Antibody substitutions against a bacterial riboflavin synthase

The target is bacterial riboflavin synthase: MFTGLVREVGRVEAVERSGEGAEIVVAAELARELEPGDSIAVDGVCLTAVDTAPSRFRVQAMAETLRRSTLGELAAGTRVNLEPALAVGDRLGGHIVQGHVDGVAEVVGCAAEGFARRVEVRPPARLLRYIVEKGSVALAGVSLTVAAVAESTFSVALIPETQERTTLGELAAGSRVNIEVDVLAKHVDRLVREYVHNLPAAGAGEAGR

The starting antibody Fv, with each chain numbered sequentially, is: VH: QVQLQQSDAELVKPGASVKISCKASGYTFTSYLMHWAKQKPEQGLEWIGYINPQNGETKYNEKFKGKATLTADKSSSTAYMQLNSLTSEDSAVYFCKRDDPLHWGQGTTLTVSS VL: DIQMTQSPASLSVSVGETVTITCRASENIDLDVAWYQQKQGKSPQLLVYAADILKDGVPSRFSGSGSGTQYSLKINSLQSEDFGSYYCQHVPDHIETFGGGTRLEIK

Here is the predicted structure of the unmutated complex.
């Protein structure tokens, strides 16, 4: 479990690919806080540290994880958002982030908006129903509030702190970014669908979704 | 208020090159990708590629690599597509379009006639 | 790499009829389908996105449906302004793929 409040931006030192996945070495100061077996989110993907040293750690990503996320695109020198797993009693400063990336979204526009940057994002179409104005979404492991929803896109506003303390300051039109929708939105959607299916026939008039 | 104004129809000979323009207004040109598509008479639409006007990065449909070259001029808010070594198969209407939120140019008819 | 096969290629129908146009993808595209209407001499206009979400301002007689590899656009009670061409589109990963189109003509 994670919060979407990034602790550090790390740097990929090495990626060693195989038929079963990849081993990724990440340079980071927070590595001294990690032990083998600990969970860490890397761009919002929950991974297990398999080896640690004072200034770097190694994780394994399975082939499916590489296919479903931007982790398949990592190379030496790539910067990544890092968050250690939430401990019992920690504050939930963002929202509930499982570290189970739902897919890869595409940035279709970025524009200055005062001190913020407005980023327009096209998610996988199947995720649009979980994305609502003023709701939560995680992009590359960063908890954000949805500023607006358009036809096939949504937008977020990146405040200066988010731009400086995460990799999201590097986003541009054409960027690919891991997305995880709010798990609460999935549960609400499921419960509403079950409630609508259980309505008497006379009462189901507006429940088109 | 978003407007994508494309250049006028072109009549050209086989083997020549042509450059089609798409002038953007009503939004920040460099903030969004610009896509191009081809539509032949009585056929479907084909995606050609995109350009990021901010940095000039492009991506092409493999079918159009070597045929089309996409460029952008930030100072005039204009995207360009050059088509080389024209044949009759290149006769079509060509559209520019902004990525989502979606907006289409009016189309430019290209006729390649011997 | 993904191919979109649209059918029928053309239809001749009367005002008031119900029309269904289908689009089949070569692999699972997971609701990532848009539908467009194009009048002769004009650019395409978006009707439906994400398989079944109607664009604001599009009449409710239009609807989209489908999942996996099979998708449909339905027009209930066809109106005279609905004649023209219709296209499905798959867009994800910045590679855009269109169906072959359906020409809808007055009978």
């Amino acid at each position: 479990m994670f919060t979407g409040l990034v602790r550090e931006v790390g740097r990929v030192e090495a990626v060693e690919r195989s038929g079963e996945g990849a081993e990724i070495v990440v340079a980071a100061e927070l590595a001294r806080e990690l032990e083998p077996g600990d969970s860490i989110a890397v761009d919002g993907v929950c991974l297990t540290a398999v080896d640690t040293a004072p200034s770097r750690f190694r994780v394994q990503a399975m082939a499916e994880t590489l296919r479903r996320s931007t982790l398949g695109e990592l190379a030496a020198g790539t910067r990544v958002n890092l968050e250690p797993a939430l401990a019992v009693g920690d504050r939930l400063g963002g929202h509930i982030v499982q570290g189970h990336v739902d897919g890869v979204a595409e940035v279709v526009g970025c524009a200055a908006e005062g001190f913020a940057r407005r980023v327009e994002v096209r998610p996988p179409a199947r995720l649009l129903r979980y994305i609502v104005e003023k709701g939560s979404v995680a992009l590359a492991g960063v908890s954000l509030t949805v500023a607006a929803v358009a036809e096939s896109t949504f937008s977020v506003a990146l405040i200066p702190e988010t731009q400086e303390r995460t990799t999201l300051g590097e986003l541009a039109a054409g960027s690919r970014v891991n997305i995880e929708v709010d798990v609460l939105a999935k549960h609400v959607d499921r419960l509403v669908r079950e409630y609508v299916h259980n309505l008497p026939a006379a009462g189901a008039g507006e429940a088109g979704r | 208020q978003v407007q994508l104004q494309q250049s006028d129809a072109e009549l050209v000979k086989p083997g020549a090159s042509v450059k089609i323009s798409c002038k953007a207004s009503g939004y920040t040109f460099t903030s969004y990708l610009m896509h191009w598509a081809k539509q032949k008479p009585e056929q479907g639409l084909e995606w050609i590629g995109y350009i990021n006007p901010q940095n000039g990065e492009t991506k092409y449909n493999e079918k159009f690599k070597g045929k089309a070259t996409l460029t952008a001029d930030k100072s005039s808010s204009t995207a360009y597509m050059q088509l080389n070594s024209l044949t009759s198969e290149d006769s079509a209407v060509y559209f520019c379009k902004r990525d989502d939120p979606l907006h289409w140019g009016q189309g430019t008819t290209l006729t390649v006639s011997s | 790499d993904i191919q979109m096969t649209q059918s029928p290629a053309s239809l001749s129908v009367s005002v008031g009829e119900t029309v269904t146009i289908t689009c089949r993808a070569s692999e699972n595209i997971d609701l990532d389908v848009a539908w467009y209407q194009q009048k002769q001499g004009k650019s395409p206009q978006l009707l439906v996105y994400a398989a079944d979400i109607l664009k604001d301002g599009v009449p409710s007689r239009f609807s989209g449906s489908g999942s996996g590899t099979q998708y449909s656009l339905k027009i209930n009670s066809l109106q005279s302004e609905d004649f023209g061409s219709y296209y499905c589109q798959h867009v994800p990963d910045h590679i855009e793929t269109f169906g072959g189109g359906t020409r809808l003509e007055i009978k």

All structures here are predictions, and every effect on binding is computed from them rather than measured.

Heavy-chain L33H + light-chain D30E + light-chain D93P is predicted to bind far more weakly than the starting design, which remains the working design. Originally, heavy-chain L33 rests against target A173, while light-chain D30 and D93 form salt bridges with target R126 and R176. The mutant cannot be placed reliably on the target, so its contacts are unknown, and no single substitution can be blamed.

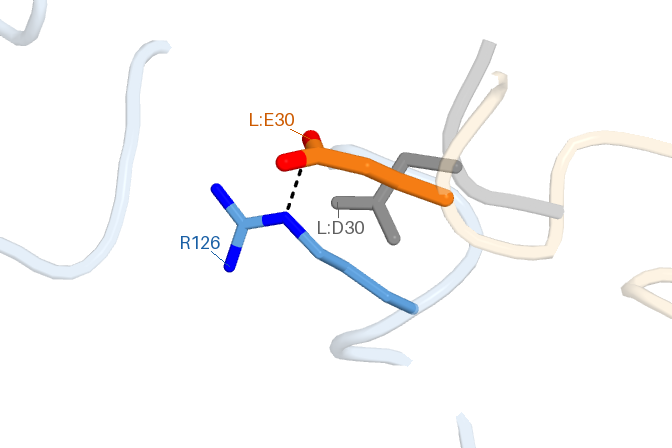
Light-chain D30E beside target R126, with the old side chain in gray, the new one in orange and target residues in blue. The close-ups each come from a single predicted structure, whose polar contacts are dashed; only those that persist from model to model count as bonds in the text.

Light-chain I53R, in CDR-L2, is predicted to bind more tightly and is carried into the working design. The isoleucine has no consistent contact, whereas arginine lies against L128 in a target helix. Arginine's long hydrocarbon stem can cover a leucine while its charged tip stays in water. Nearby, light-chain K55 gains a salt bridge and D56 a backbone hydrogen bond to target E151, and light-chain D32 trades packing on target A125 for a hydrogen bond to its backbone. The benefit may therefore extend beyond the substituted residue.

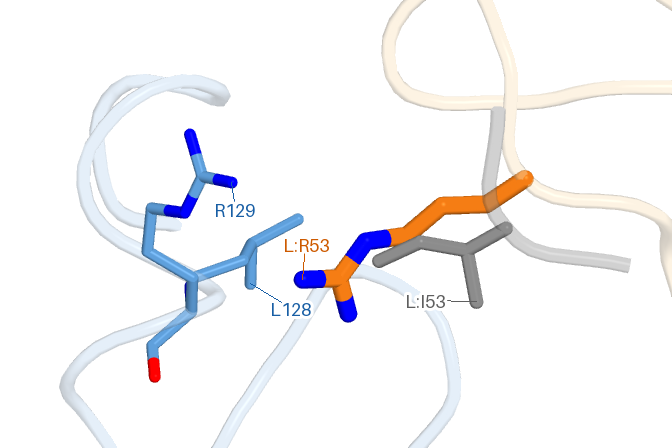
Light-chain I53R with target L128 and R129.

Light-chain D93N, in CDR-L3, leaves predicted binding about the same and is not kept. The aspartate pairs with target R176 but also sits close to the negative charge of target E106. Asparagine removes that repulsion, turns the salt bridge into a hydrogen bond and preserves the backbone hydrogen bond to E106. Loss and gain plausibly cancel.

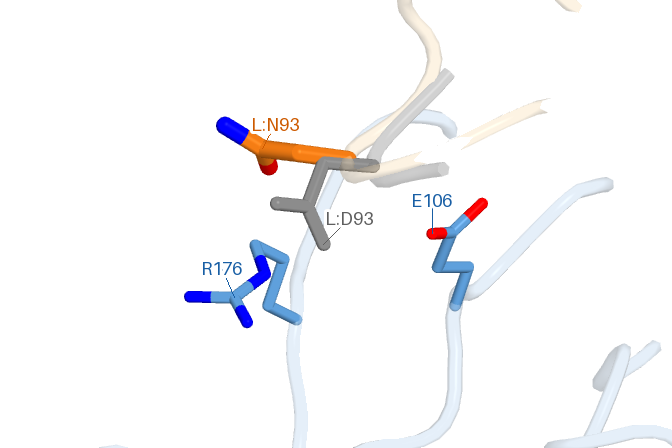
Light-chain D93N with target E106 and R176.

With heavy-chain N52S, in CDR-H2, binding is again predicted to be little changed, and the working design stays as it is. The asparagine hydrogen-bonds to the backbone of target A173, while the shorter serine makes no lasting contact. That bond seems to contribute little.

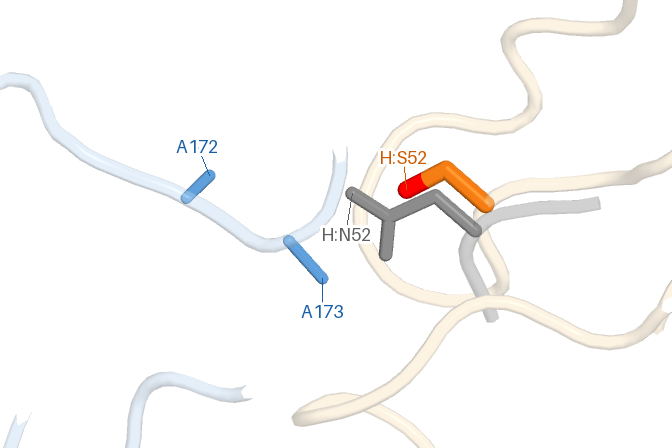
Heavy-chain N52S with target A172 and A173.

Heavy-chain S31D + light-chain D93N outperforms the working design in silico, and both substitutions are adopted. In CDR-H1, either residue at position 31 pairs backbone to backbone with C110 on a target strand and touches target A111. Aspartate gives up serine's additional hydrogen bond to the C110 backbone and packs against that residue instead. Light-chain N93 behaves as before. Since D93N alone makes no clear difference, the gain probably comes from S31D or from the pairing, though the contacts offer no obvious reason.

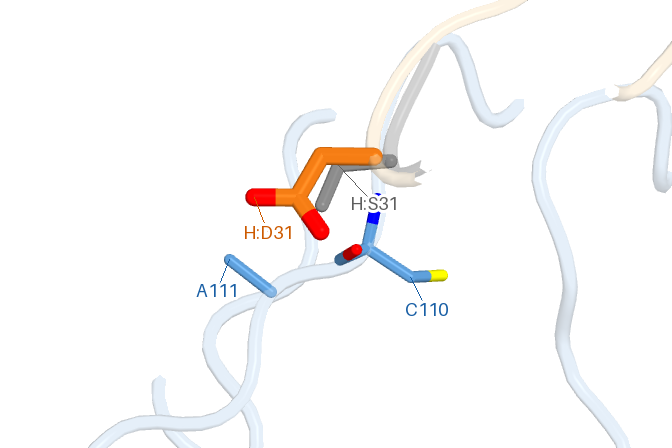
Heavy-chain S31D with target C110 and A111.

Light-chain Y49W, a framework substitution, is predicted to bind much worse and is dropped. Tyrosine lies against the target loop residues E151 and S152. Tryptophan keeps these contacts and also touches target L128, while light-chain N93 loses its packing on target R176. The local contacts do not explain so large a drop, but the bigger ring may nudge the antibody out of its best fit.

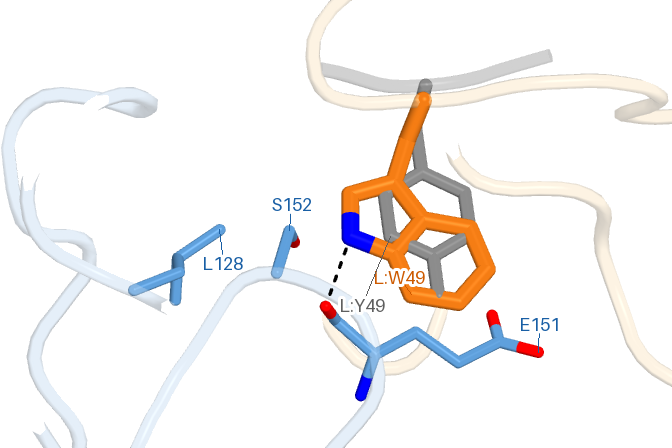
Light-chain Y49W with target L128, E151 and S152.

Light-chain D30P, in CDR-L1, underperforms in silico and is set aside. Aspartate both packs against and forms a salt bridge with R126 on a target helix. Proline only grazes target A125 and R126. Lost charge pairing is a likely cause, although lost packing or a stiffer loop could also contribute.

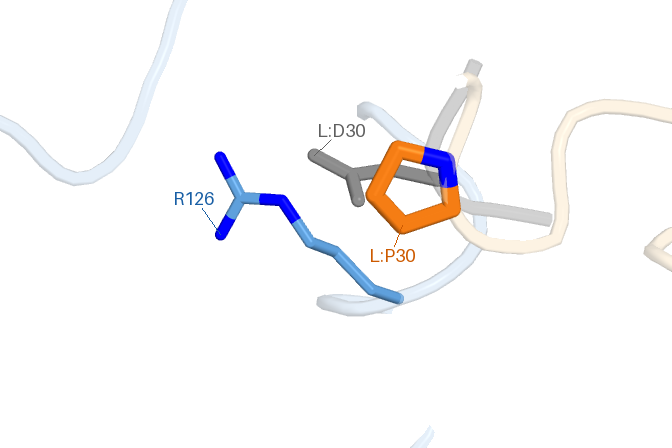
Light-chain D30P with target R126.

Light-chain D30L is also predicted to bind more weakly, so D30 stays. Leucine still packs against target R126 but cannot form the salt bridge. Together with the proline result, this suggests that the negative charge matters and that contact alone is no replacement.

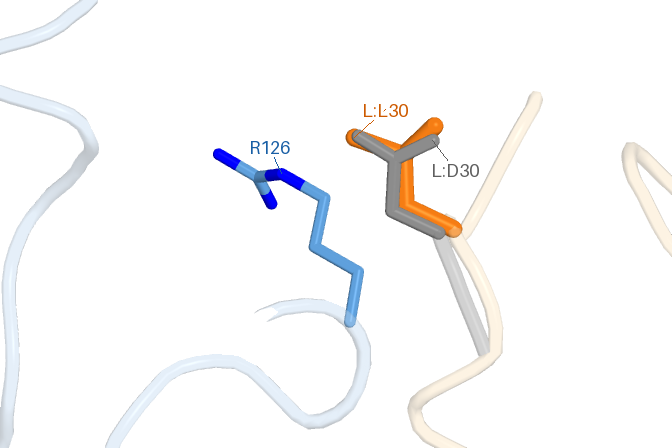
Light-chain D30L with target R126.

Heavy-chain P101R + light-chain P92E + light-chain H94F is predicted to bind better and becomes the working design. In CDR-H3, P101 only brushes target E120, whereas R101 hydrogen-bonds to target S152. Its neighbor, heavy-chain D100, loses its contacts with target R122, S152 and T153. In CDR-L3, position 92 hardly reaches target E106 with either residue. At position 94, histidine's hydrogen bonds to target E106, G174 and S175 give way to a phenyl ring lying across E106, V107, G174 and S175.

Elsewhere, heavy-chain Y32 gains packing on target V108, and light-chain D32 and Y49 on target A125 and L128, respectively. Broader packing may outweigh the lost polar bonds, but none of these substitutions is tested alone, so the credit belongs to the set.

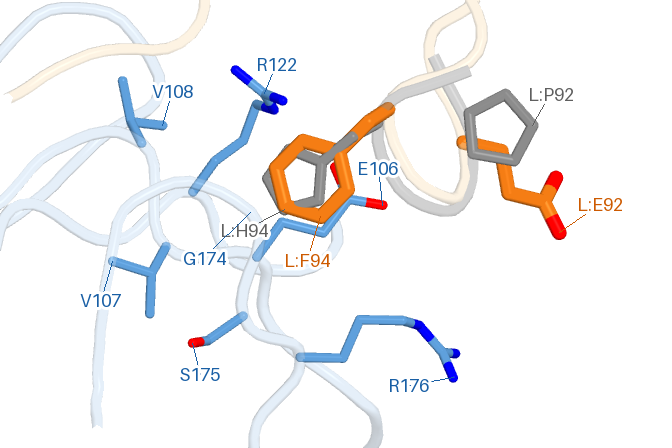
Light-chain H94F and P92E with target E106, V107, V108, R122, G174, S175 and R176.

Heavy-chain D31S + light-chain K55A + light-chain N93D performs about as well as the working design in silico and is not adopted. Heavy-chain S31 recovers its extra hydrogen bond to target C110, and light-chain D93 its salt bridge with target R176. Alanine at light-chain 55 loses most of lysine's contact with target E151, but neighboring D56 now packs there and forms a backbone hydrogen bond. Compensation may hide individual effects, yet the result cautions against treating the earlier S31D + D93N pair as essential.

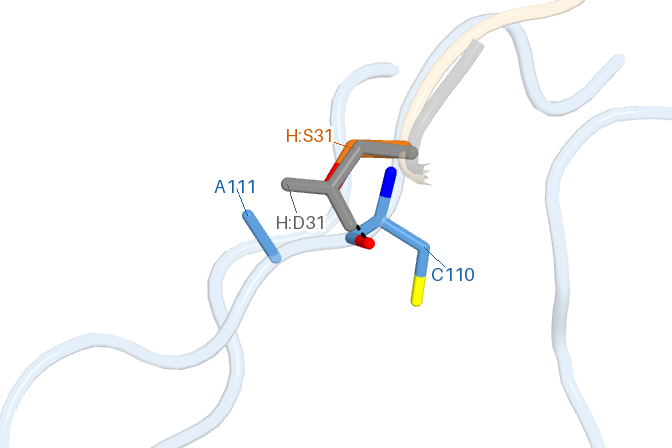
Heavy-chain D31S with target C110 and A111.

For light-chain D56R, in CDR-L2, predicted binding is essentially unchanged, and D56 is retained. The aspartate sits near the like charge of target E151, so reversing it looks attractive. However, arginine makes only a backbone hydrogen bond to E151, with no salt bridge. Charge at this position apparently matters little.

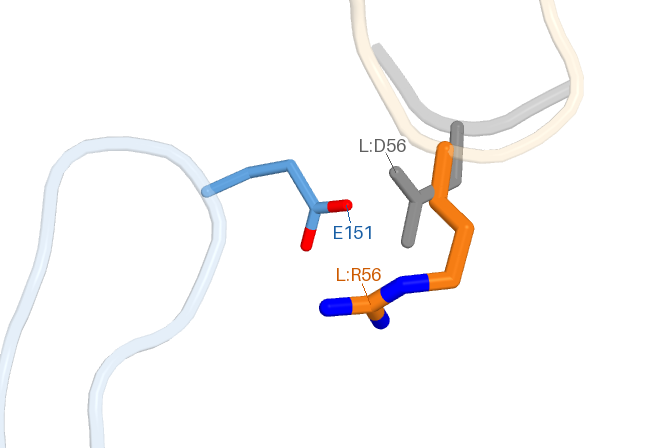
Light-chain D56R with target E151.

Heavy-chain N52I + light-chain D30S is predicted to bind far worse and is discarded. Isoleucine loses the hydrogen bond to target A173 and only skims A173 and G174. Serine loses hold of target R126 altogether, and a new backbone hydrogen bond from light-chain F94 to target E106 does not compensate. Earlier mutants make the lost R126 salt bridge the leading suspect, but a branched isoleucine at heavy-chain 52 may carry its own cost.

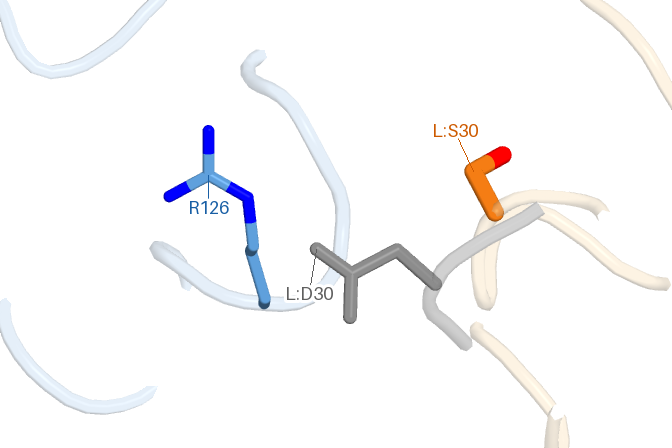
Light-chain D30S with target R126.

Light-chain D30Y + A50F + N93Y underperforms badly in silico, leaving the working design unchanged. Before substitution, D30 pairs with target R126, A50 in CDR-L2 lightly touches target A125 and L128, and N93 hydrogen-bonds to target E106 and R176. The mutant has no trustworthy predicted arrangement. Losing polar partners for the target's arginines and crowding the interface with rings are both possible causes.

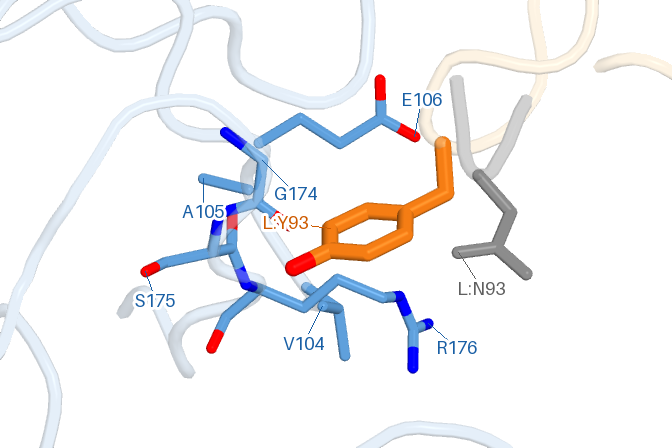
Light-chain N93Y, overlaid on the earlier design's pose, with target V104, A105, E106, G174, S175 and R176.

Heavy-chain D99L + light-chain R53H + light-chain N93I is predicted to bind much more weakly and is rejected. In the working design, heavy-chain D99 in CDR-H3 forms a salt bridge with target R122, which leucine cannot do. Light-chain H53 no longer reaches target L128. Light-chain I93 keeps the backbone hydrogen bond to target E106 but loses the bond to R176, and heavy-chain R101 lets go of target S152. Light-chain D32 and V91 pick up contacts with R122, including a salt bridge from D32, but these seem unable to offset such scattered losses.

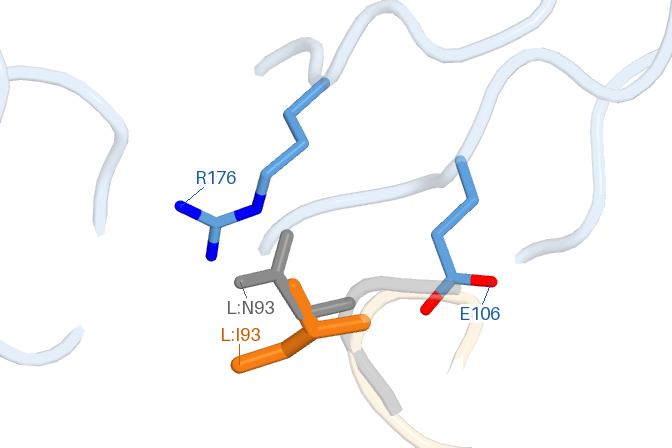
Light-chain N93I with target E106 and R176.

Heavy-chain Y32R, in CDR-H1, is predicted to bind about equally well and is not carried forward. Tyrosine covers target V108 and G109 and hydrogen-bonds to target E120. Arginine gives up the packing and makes a salt bridge with E120, apparently an even trade.

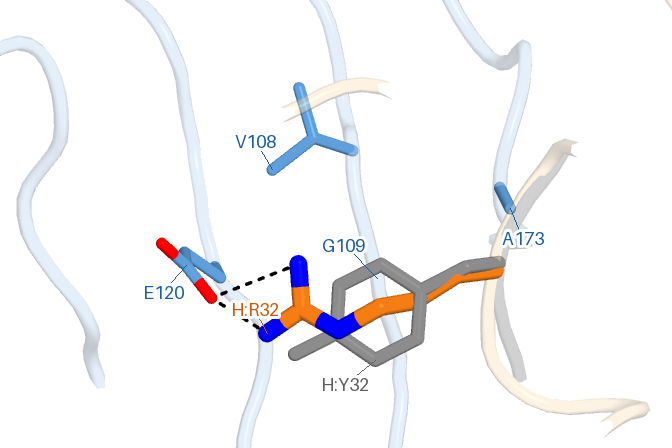
Heavy-chain Y32R with target V108, G109, E120 and A173.

Light-chain N93W is predicted to bind worse, so N93 stays. Tryptophan packs on target V104 and R176 and keeps the backbone hydrogen bond to target E106, to which light-chain F94 now also bonds. The hydrogen bond to R176 disappears, however. Since both aspartate and asparagine are tolerated, this site seems to prefer a small polar partner for the arginine over added bulk.

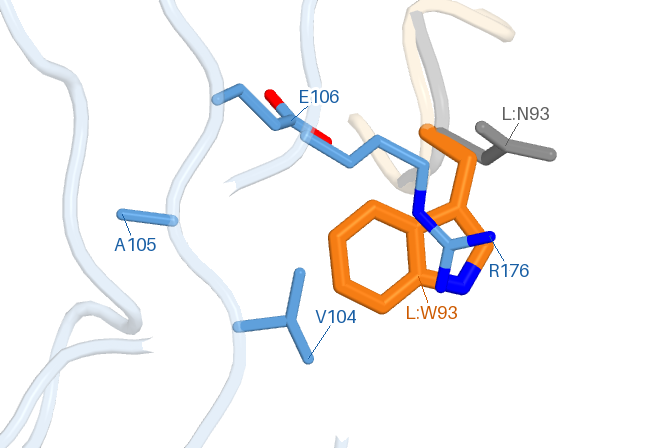
Light-chain N93W with target V104, A105, E106 and R176.

The best design overall carries heavy-chain S31D + P101R and light-chain I53R + P92E + D93N + H94F. It has a confidently modelled interface and is predicted to bind far more tightly than the starting design.

Its sequence is: VH: QVQLQQSDAELVKPGASVKISCKASGYTFTDYLMHWAKQKPEQGLEWIGYINPQNGETKYNEKFKGKATLTADKSSSTAYMQLNSLTSEDSAVYFCKRDDRLHWGQGTTLTVSS VL: DIQMTQSPASLSVSVGETVTITCRASENIDLDVAWYQQKQGKSPQLLVYAADRLKDGVPSRFSGSGSGTQYSLKINSLQSEDFGSYYCQHVENFIETFGGGTRLEIK

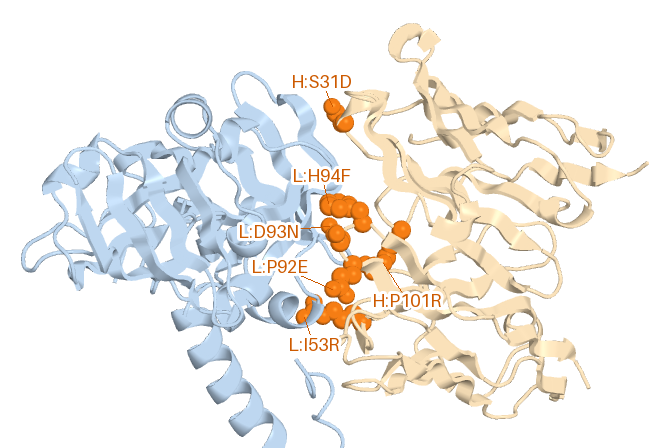
The final complex, with the target in pale blue, the antibody in pale orange and side chains that differ from the start as orange spheres.

The predictions favor a binder that gives this target's arginines suitable partners. The clearest case is aspartate at light-chain 30 for target R126, followed by aspartate or asparagine at light-chain 93 for R176. Heavy-chain D99 pairs with target R122, though its value is not isolated. Around target L128 and the E151 loop, the models prefer the long arginine at light-chain 53 and tyrosine at light-chain 49. Light-chain F94, lying over target V107 and G174, and heavy-chain R101, reaching S152, are favored as part of a set with light-chain E92.

There is more freedom along the target strand from V108 to A111, where heavy-chain 31 pairs through its backbone as serine or aspartate and heavy-chain 32 accepts tyrosine or arginine. Heavy-chain 52 tolerates serine, and light-chain 56 either charge. The predictions argue against removing the charge at light-chain 30, placing tryptophan at light-chain 49 or 93, and replacing several polar contacts with hydrophobic side chains at once.